# Antibody design against UPF0235 protein JSS10_06380

The target, from the PVC group: MILTVKVVPRARKNEIAGYENGILKVRLKAVPEKGQANEELIDFLAEELELPKSSLTLVRGRTGRLKHVKIEGLDETQFLKRYV

The starting antibody Fv, numbered sequentially along each chain: VH: QVQLPESGPRLVKPSETLSLTCSVSGESISNSLIVWTWIRQHPGKGLEWIGNIFASGDTDYSPSLKTRLTISIDTSKNQFYLRLNSATAADTAVYYCARIPIRIGPVGNNRYGMDVWGQGTTVTVSS VL: DIVMTQSPLSLPVTPGEPASISCRSSQSLRRVNGKNALDWYLQKPGQSPQLLIYLTSYRASGVPDRFSGSGSGTYFTLKISRVEAEDVGVYYCMQSGNGTATFGQGTKVEIK

A model of the two together, with the target as the first chain:
């Protein structure tokens, strides 16, 4: 699947903030500099979803807060099942 | 207010298919953030989970029932269904439908669990 | 397959006194994110089950604060600080963490 993520940087901790209208809101501690937020997002999502980092790829939004993450071998229903 | 009445035949003959309907009111069954669930309770026994269905039509089945089990959804009728093939006396139970809301957010703001249940319908498998 | 084991299976209580029910899982329910997908349900006589506690310790809407849940990993507890007559029924724990759900056997709570 492609997961749409809205990033809020400079947060106190890394955490999921919500999921509405197909958009996952994520708070990250990282500063928006030289791809640090992008790497931290991938690391956080891999840990949160219990998936290998290699299965997650940032495909759009490298410089913006709205990011698109491709997740190999997972569809939206399988993503939702992690929260059941 | 959300309601989940179960309906279907009360008596099923051995080897026939047990078929039940859960009619959802007060909420749309097409909501992708709700999981729809079947549970049963044998006479004098505890609760047994049967399976889940998502608005997408994707399912999760109890391993012990998987080979005989089909759960399906009809969003136009706001209903989901249970079909259990090759019924035996061991399938005699009260059958419940329930919902599991999916909330994704900070821990403590999430609600997981079967927060609304139907009233239950008794199915007897007997010759 | 995760097996859920409750103790005790029968719990006679006196109104006004505390009660405690335990639930053990055959595998750890702890996720990497620290969540434990362990719920508690009450089935009062002649009624459908009702949700009491979700995610180990969070009370469902309308559930009195005399009910509390705790635990992690493989061992979980439901406590009633002061039992009331309306609390009689069968209590079930349930796990839902790996694409399936499994109930415990139930604990029948009844007034002495």
């Amino acid at each position: 699947m492609i997961l749409t993520v809205k990033v809020v940087p400079r947060a106190r901790k890394n955490e999921i903030a919500g999921y509405e209208n197909g958009i996952l809101k994520v708070r990250l501690k990282a500063v928006p500099e030289k791809g640090q937020a992008n790497e931290e997002l991938i690391d956080f999502l891999a840990e949160e979803l219990e998936l290998p980092k290699s299965s997650l790829t940032l495909v759009r939004g490298r410089t913006g807060r709205l990011k698109h993450v491709k997740i190999e071998g997972l569809d939206e229903t399988q993503f939702l099942k992690r929260y059941v | 207010q959300v309601q989940l009445p179960e309906s279907g035949p009360r008596l099923v003959k051995p080897s026939e298919t047990l078929s039940l309907t859960c009619s959802v009111s007060g909420e749309s069954i097409s909501n992708s953030l709700i999981v729809w669930t079947w549970i049963r309770q044998h006479p004098g026994k505890g609760l047994e989970w049967i399976g889940n269905i998502f608005a997408s039509g994707d399912t999760d089945y109890s391993p012990s029932l998987k080979t005989r089990l089909t759960i399906s959804i009809d969003t136009s009728k706001n209903q989901f269904y249970l079909r259990l093939n090759s019924a035996t006396a061991a399938d005699t139970a009260v059958y419940y439908c329930a919902r599991i809301p999916i909330r994704i957010g900070p821990v403590g703001n999430n609600r997981y669990g079967m927060d609304v249940w139907g009233q239950g319908t008794t199915v007897t498998v007997s010759s | 397959d995760i097996v859920m084991t409750q103790s005790p299976l029968s719990l006679p209580v006196t109104p006004g006194e505390p009660a405690s029910i335990s639930c053990r899982s055959s595998q750890s329910l702890r996720r990497v994110n620290g969540k434990n997908a362990l719920d508690w349900y009450l089935q009062k006589p002649g009624q459908s089950p009702q949700l009491l506690i979700y995610l180990t310790s969070y009370r469902a809407s309308g559930v009195p604060d005399r009910f509390s849940g705790s635990g992690s990993g493989t061992y979980f507890t439901l406590k009633i600080s002061r039992v009331e007559a309306e609390d009689v029924g069968v209590y079930y724990c349930m796990q839902s963490g790996n694409g399936t759900a499994t109930f415990g056997q139930g604990t029948k709570v009844e007034i002495k």

All structures and outcomes here are computed predictions, untested by experiment.

## Trial 1

Heavy-chain Gly113 has no steady contact; light-chain Val32 packs against target Glu47 and Glu50, with a backbone hydrogen bond to Glu50. After swapping glycine 113 to asparagine and valine 32 to alanine, how does predicted binding compare with the starting baseline?

It is worse. Neither new residue makes steady contact, and heavy-chain Ile104 leaves target Phe79, although heavy-chain Tyr112 reaches target Val84. Either swap could be responsible.

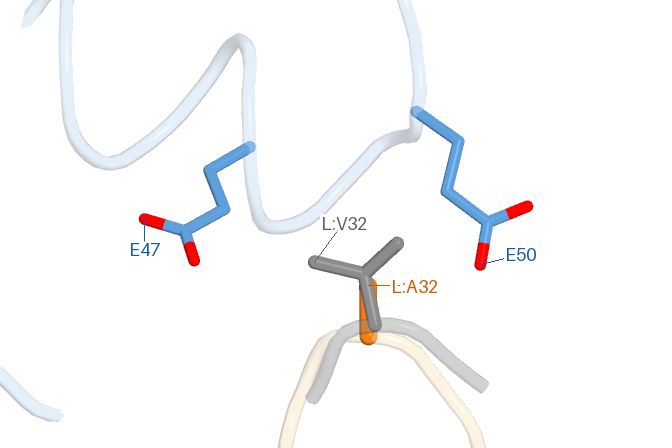
Light-chain valine 32 (gray) to alanine (orange), with target Glu47 and Glu50 (blue). Each close-up shows one of several predicted models, with close polar atoms joined by dashes; the text counts only contacts that most of the models share.

## Trial 2

Heavy-chain Asp58 packs against target Thr77 and salt-bridges Lys81, but lies near negatively charged Asp75. Light-chain Lys35 has no steady contact. Does swapping aspartate 58 to glutamine and lysine 35 to arginine change the predicted hold?

Yes, it improves, making this the baseline. Gln58 keeps Thr77 and hydrogen-bonds to Asp75, while Arg35 grazes target Tyr83. Relieving charge repulsion plausibly outweighs the lost salt bridge.

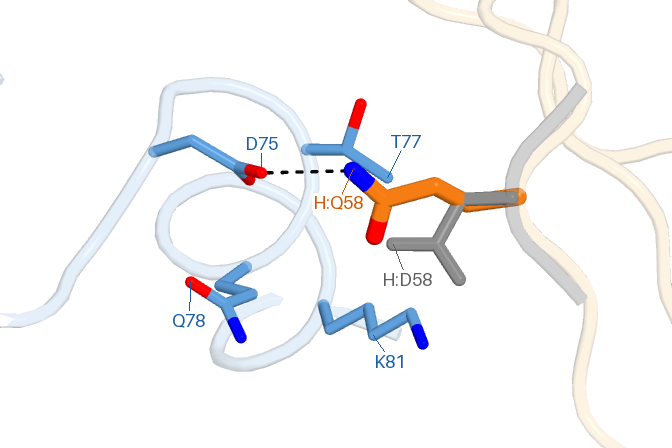
Heavy-chain aspartate 58 to glutamine, with target Asp75, Thr77 and Lys81.

## Trial 3

Heavy-chain Asn52 grazes target Val84, and heavy-chain Asp60 salt-bridges target Lys81. Would swapping asparagine 52 to arginine and aspartate 60 to leucine make predicted binding weaker or stronger?

Much weaker, with no reliable placement of the antibody. Leucine cannot pair with Lys81's charge, and arginine may crowd the site.

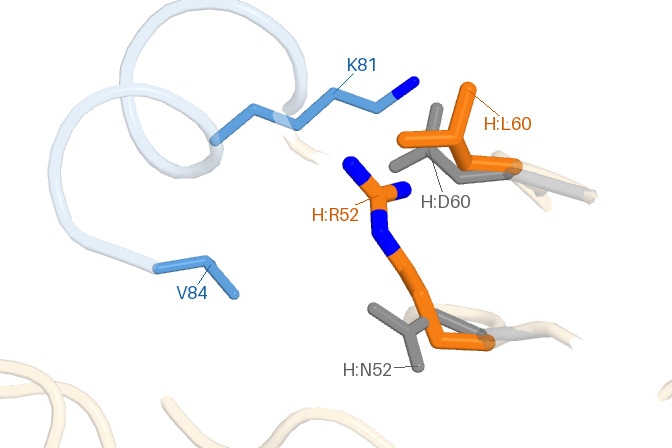
Heavy-chain asparagine 52 to arginine and aspartate 60 to leucine, overlaid on the baseline pose with target Lys81 and Val84.

## Trial 4

Heavy-chain Ser32 brushes target Leu80, and heavy-chain Arg111 rests against target Tyr83 and Val84. Does swapping serine 32 to lysine and arginine 111 to lysine reduce the predicted hold?

No, it is about the same, and the baseline stays. Lys32 salt-bridges target Glu76 and heavy-chain Ile100 reaches Val84, perhaps offsetting the contacts lost by Lys111.

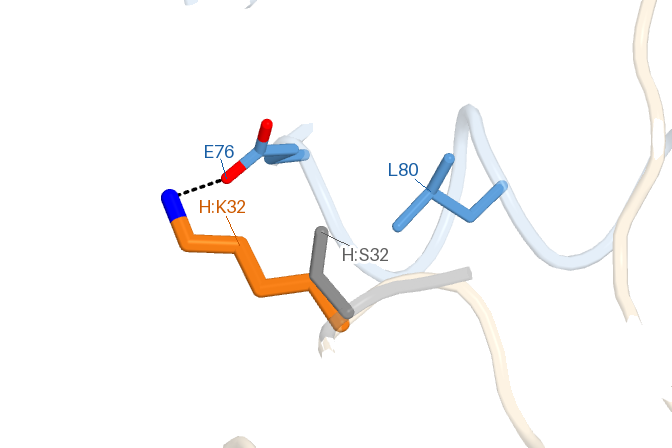
Heavy-chain serine 32 to lysine, with target Glu76 and Leu80.

## Trial 5

Heavy-chain Ser56 hydrogen-bonds to target Thr77, and light-chain Ser96 to target Val84's backbone. Does swapping serine 56 to threonine and serine 96 to asparagine weaken or strengthen predicted binding?

It weakens it. Both replacements merely graze their partners, and heavy-chain Gln58 moves its hydrogen bond from target Asp75 to Thr77. Serine's small size may suit these positions.

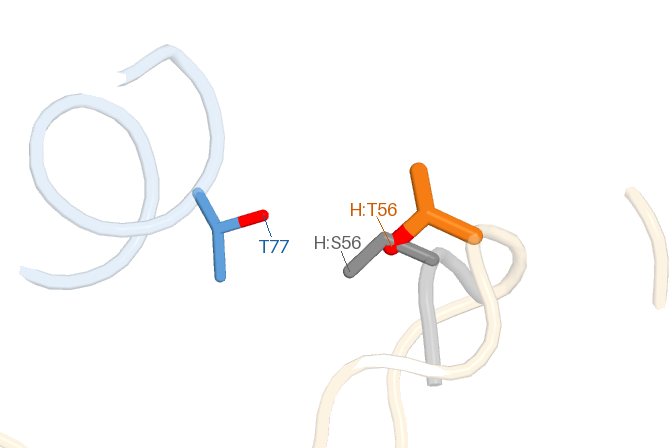
Heavy-chain serine 56 to threonine, with target Thr77.

## Trial 6

Heavy-chain Met114 has no steady contact, and light-chain Val32 packs against target Glu47 and Glu50. Does swapping methionine 114 to glutamate and valine 32 to alanine leave predicted binding unchanged?

No, it rises, and this becomes the baseline. Ala32 packs against Glu50 with a backbone hydrogen bond, while heavy-chain Val35 and Ile102 gain target Val84 and Tyr83, respectively. Glu114 makes no steady contact. Since Ala32 also appeared in trial 1, the accompanying swap seems to matter, perhaps by shaping the CDR-H3 loop.

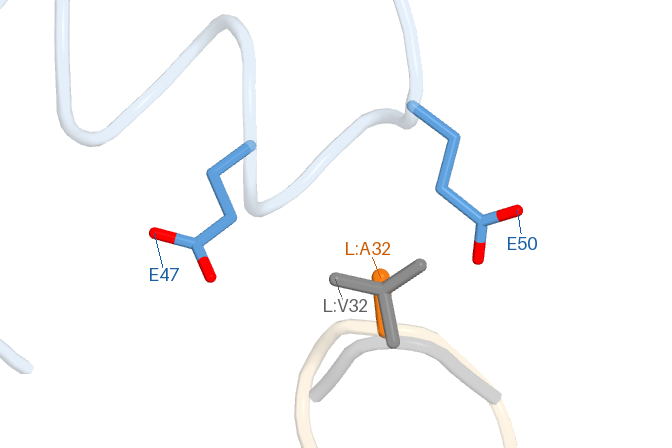
Light-chain valine 32 to alanine, with target Glu47 and Glu50.

## Trial 7

Heavy-chain Pro106 rests on target Ala17, and light-chain Ser96 hydrogen-bonds to target Val84's backbone. After swapping proline 106 to phenylalanine and serine 96 to aspartate, how does predicted binding compare?

It is far worse, with no dependable pose. Proline may brace its loop, and aspartate may be repelled by the target's terminal carboxylate at Val84.

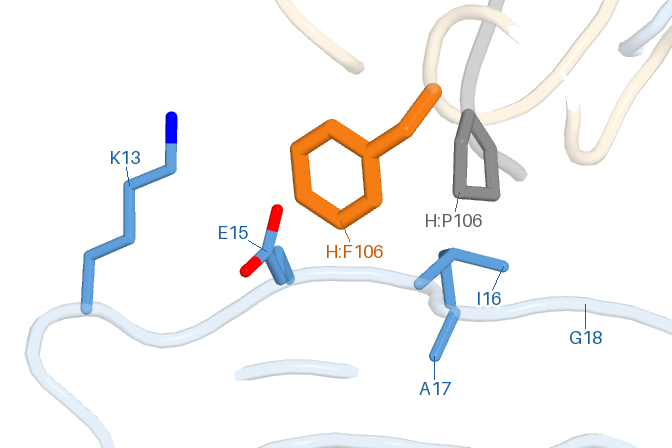
Heavy-chain proline 106 to phenylalanine, overlaid on the baseline pose with target Ile16, Ala17 and Gly18.

## Trial 8

Heavy-chain Ile104 packs against target Tyr19 and Tyr83. Light-chain Arg31 salt-bridges target Glu50 but lies near positively charged Arg82. Does swapping isoleucine 104 to tyrosine and arginine 31 to alanine change the predicted hold?

Yes, it drops sharply, leaving the placement uncertain. Tyrosine may be too bulky here, and alanine cannot form the salt bridge.

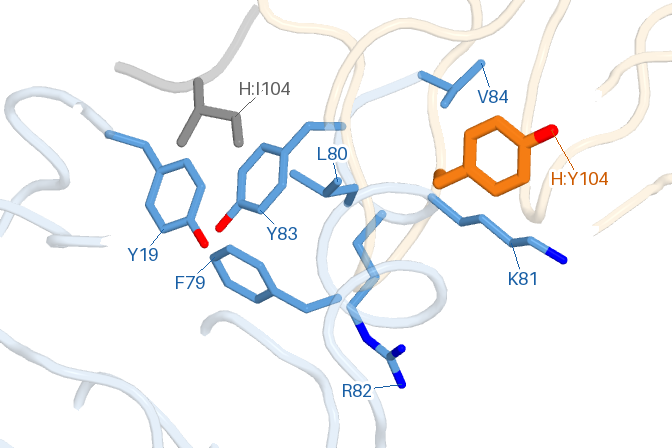
Heavy-chain isoleucine 104 to tyrosine, overlaid on the baseline pose with target Tyr19 and Tyr83.

## Trial 9

Heavy-chain Phe54 packs against target Thr77, Lys81 and Val84. Light-chain Arg35 now lies against target Tyr83 and hydrogen-bonds to its backbone. Would swapping phenylalanine 54 to tyrosine and arginine 35 to phenylalanine make predicted binding weaker or stronger?

Much weaker, with no trustworthy pose. Phe35's side chain cannot donate that hydrogen bond, though Tyr54 may share the blame.

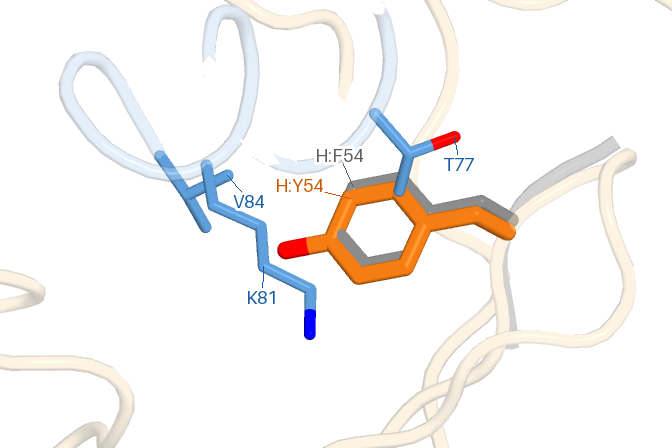
Heavy-chain phenylalanine 54 to tyrosine, with target Thr77, Lys81 and Val84.

## Trial 10

Heavy-chain Arg103 brushes target Tyr83, and light-chain Ala32 packs against target Glu50 with a backbone hydrogen bond. Does swapping arginine 103 to methionine and alanine 32 to tyrosine reduce the predicted hold?

Yes, it does. Met103 gains a backbone hydrogen bond with Tyr83, and Tyr32 still touches Glu50. However, light-chain positions 32 and 35 lose their hydrogen bonds and light-chain Arg31 its salt bridge, suggesting a disturbed CDR-L1 loop.

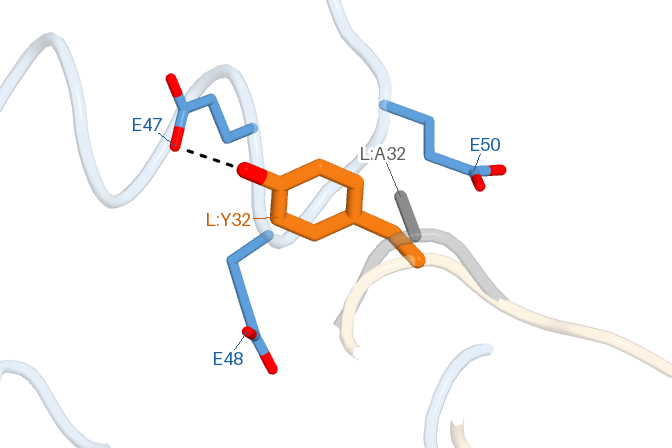
Light-chain alanine 32 to tyrosine, with target Glu47, Glu48 and Glu50.

## Trial 11

Heavy-chain Phe54 and Ile102 both cover target Val84, with Ile102 also touching Tyr83. Does swapping phenylalanine 54 to aspartate and isoleucine 102 to valine weaken or strengthen predicted binding?

It weakens it greatly, and no clear pose emerges. Both swaps remove hydrophobic surface, probably leaving Val84 poorly covered.

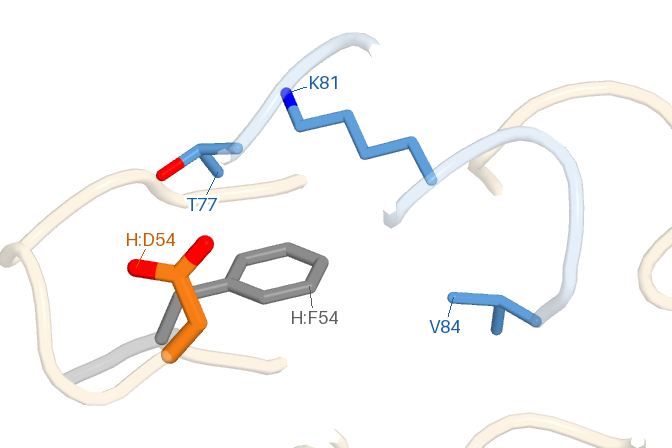
Heavy-chain phenylalanine 54 to aspartate, overlaid on the baseline pose with target Thr77, Lys81 and Val84.

## Trial 12

Heavy-chain Arg103 grazes target Tyr83, and light-chain Ala32 holds target Glu50. Does swapping arginine 103 to serine and alanine 32 to serine leave predicted binding unchanged?

No, it falls steeply. The antibody shifts, neither serine makes steady contact, and light-chain Arg35 leaves Tyr83. Arg103 may matter more than its light contact suggests.

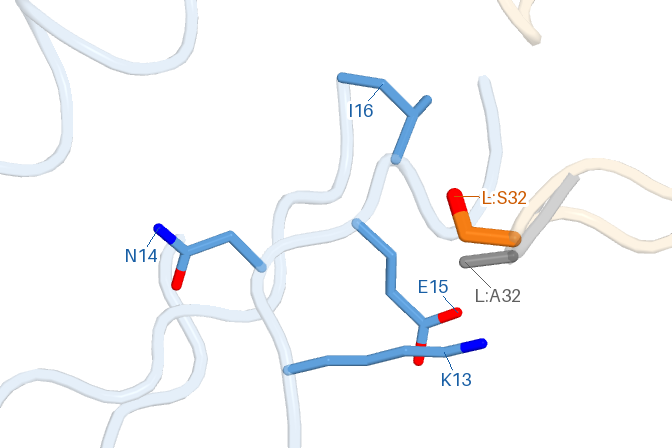
Light-chain alanine 32 to serine, with the baseline antibody overlaid on the variant's pose and target Lys13 to Ile16.

## Trial 13

Heavy-chain Gln58 hydrogen-bonds to target Asp75 and touches Thr77; heavy-chain Gly105 skims target Ile16, Ala17 and Gly18. After swapping glutamine 58 to aspartate and glycine 105 to valine, how does predicted binding compare?

It is far worse, with no reliable placement. Aspartate presumably restores the repulsion, but the starting design held a pose with it, so crowding by valine is also suspect.

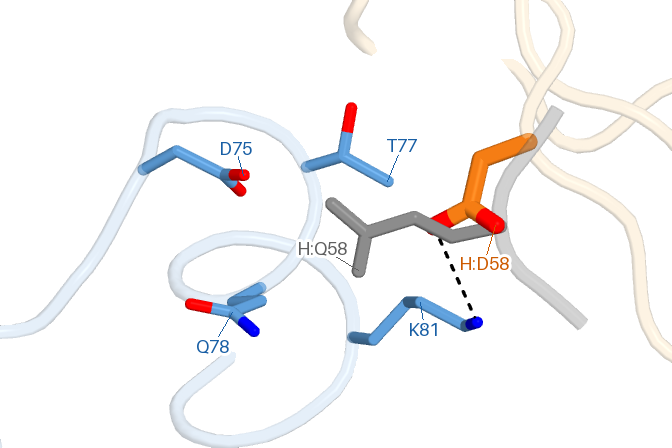
Heavy-chain glutamine 58 to aspartate, with target Asp75, Thr77 and Lys81.

## Trial 14

Heavy-chain Phe54 covers target Thr77, Lys81 and Val84, and light-chain Arg35 holds target Tyr83. Does swapping phenylalanine 54 to tyrosine and arginine 35 to tyrosine change the predicted hold?

Yes, it drops greatly, leaving the pose unresolved. As in trial 9, a ring may substitute poorly for arginine's long, flexible hydrogen-bond donor, though both trials include Tyr54.

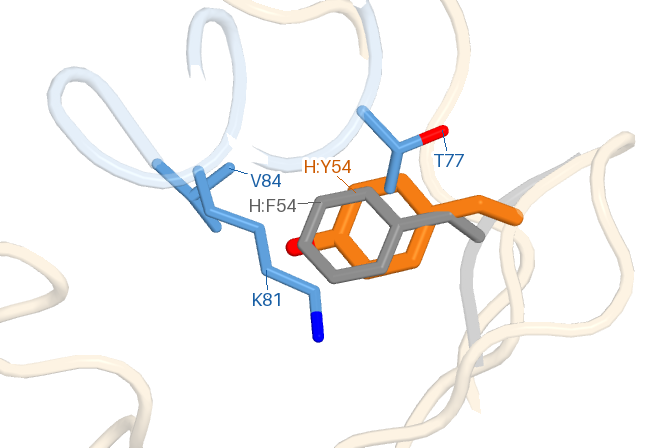
Heavy-chain phenylalanine 54 to tyrosine, with target Thr77, Lys81 and Val84.

## Trial 15

Heavy-chain Phe54 has those same contacts, and light-chain Asn33 packs against and hydrogen-bonds to target Glu48. Would swapping phenylalanine 54 to tyrosine and asparagine 33 to proline make predicted binding weaker or stronger?

Weaker. Tyr54 keeps phenylalanine's contacts, but Pro33 only grazes Glu48, and light-chain Arg31 and Ala32 lose their bonds to target Glu50. Proline, a rigid residue with no hydrogen-bond donor, is the likelier cause.

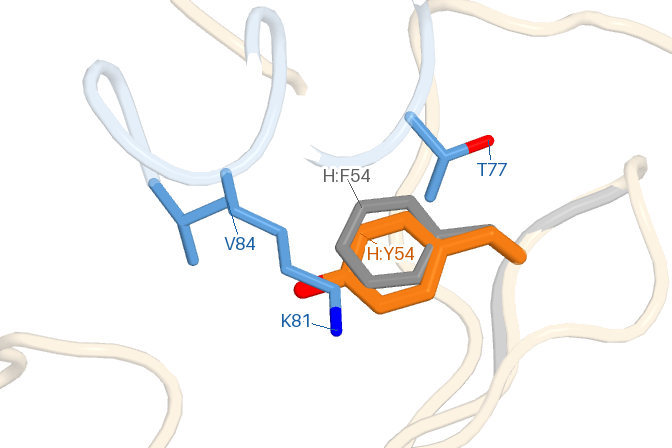
Heavy-chain phenylalanine 54 to tyrosine, with target Thr77, Lys81 and Val84.

## Trial 16

Heavy-chain Ser56 hydrogen-bonds to target Thr77, and heavy-chain Ile102 packs against target Tyr83 and Val84. Does swapping serine 56 to aspartate and isoleucine 102 to leucine reduce the predicted hold?

Yes, greatly, and no credible pose remains. Aspartate may bring negative charge too near target Asp75, and leucine's different branching may fit poorly.

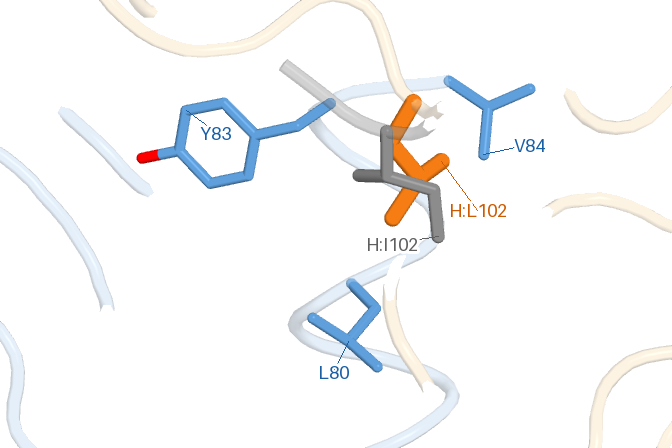
Heavy-chain isoleucine 102 to leucine, overlaid on the baseline pose with target Leu80, Tyr83 and Val84.

## Trial 17

Heavy-chain Ser32 brushes target Leu80, and heavy-chain Phe54 covers target Thr77, Lys81 and Val84. Does swapping serine 32 to glutamate and phenylalanine 54 to tyrosine weaken or strengthen predicted binding?

It weakens it sharply, with no dependable placement. Tyr54 kept its contacts in trial 15, so suspicion falls on Glu32, which may repel target Glu76, lysine's partner in trial 4.

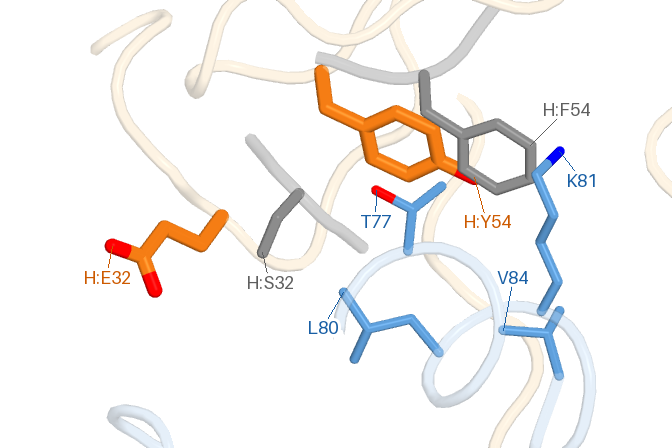
Heavy-chain serine 32 to glutamate and phenylalanine 54 to tyrosine, with target Thr77, Leu80, Lys81 and Val84.

## What this target wants

The best design comes from trial 6 and carries heavy-chain Gln58 and Glu114 with light-chain Ala32 and Arg35. It is predicted to bind far better than the start, with a confidently modelled interface.

Its sequence: VH: QVQLPESGPRLVKPSETLSLTCSVSGESISNSLIVWTWIRQHPGKGLEWIGNIFASGQTDYSPSLKTRLTISIDTSKNQFYLRLNSATAADTAVYYCARIPIRIGPVGNNRYGEDVWGQGTTVTVSS VL: DIVMTQSPLSLPVTPGEPASISCRSSQSLRRANGRNALDWYLQKPGQSPQLLIYLTSYRASGVPDRFSGSGSGTYFTLKISRVEAEDVGVYYCMQSGNGTATFGQGTKVEIK

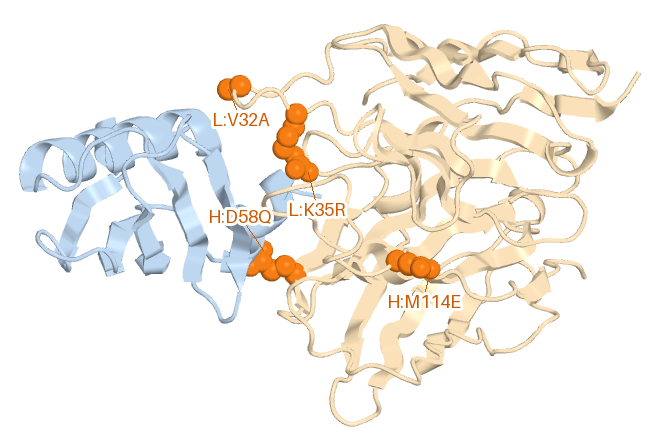
The final complex, with the target pale blue, the antibody pale orange and changed side chains as orange spheres.

Because swaps came in pairs, preferences at single positions are inferences. The predictions favor hydrophobic cover for target Tyr19, Tyr83 and Val84, supplied by heavy-chain Leu33, Val35, Phe54, Ile102 and Ile104, with Pro106 on target Ala17. Target Asp75, Thr77 and Lys81 suit heavy-chain neutral Gln58, small polar Ser56 and acidic Asp60, respectively.

On the light chain, the predictions favor basic Arg31, compact Ala32 and hydrogen-bonding Asn33 facing target Glu48 and Glu50, with Arg35 and Ser96 bonding to the backbone of target Tyr83 and Val84.

They argue against acidic side chains near target Asp75, Glu76 or Val84, extra bulk at heavy-chain positions 104 to 106, and rings or proline in place of the light chain's hydrogen-bond donors.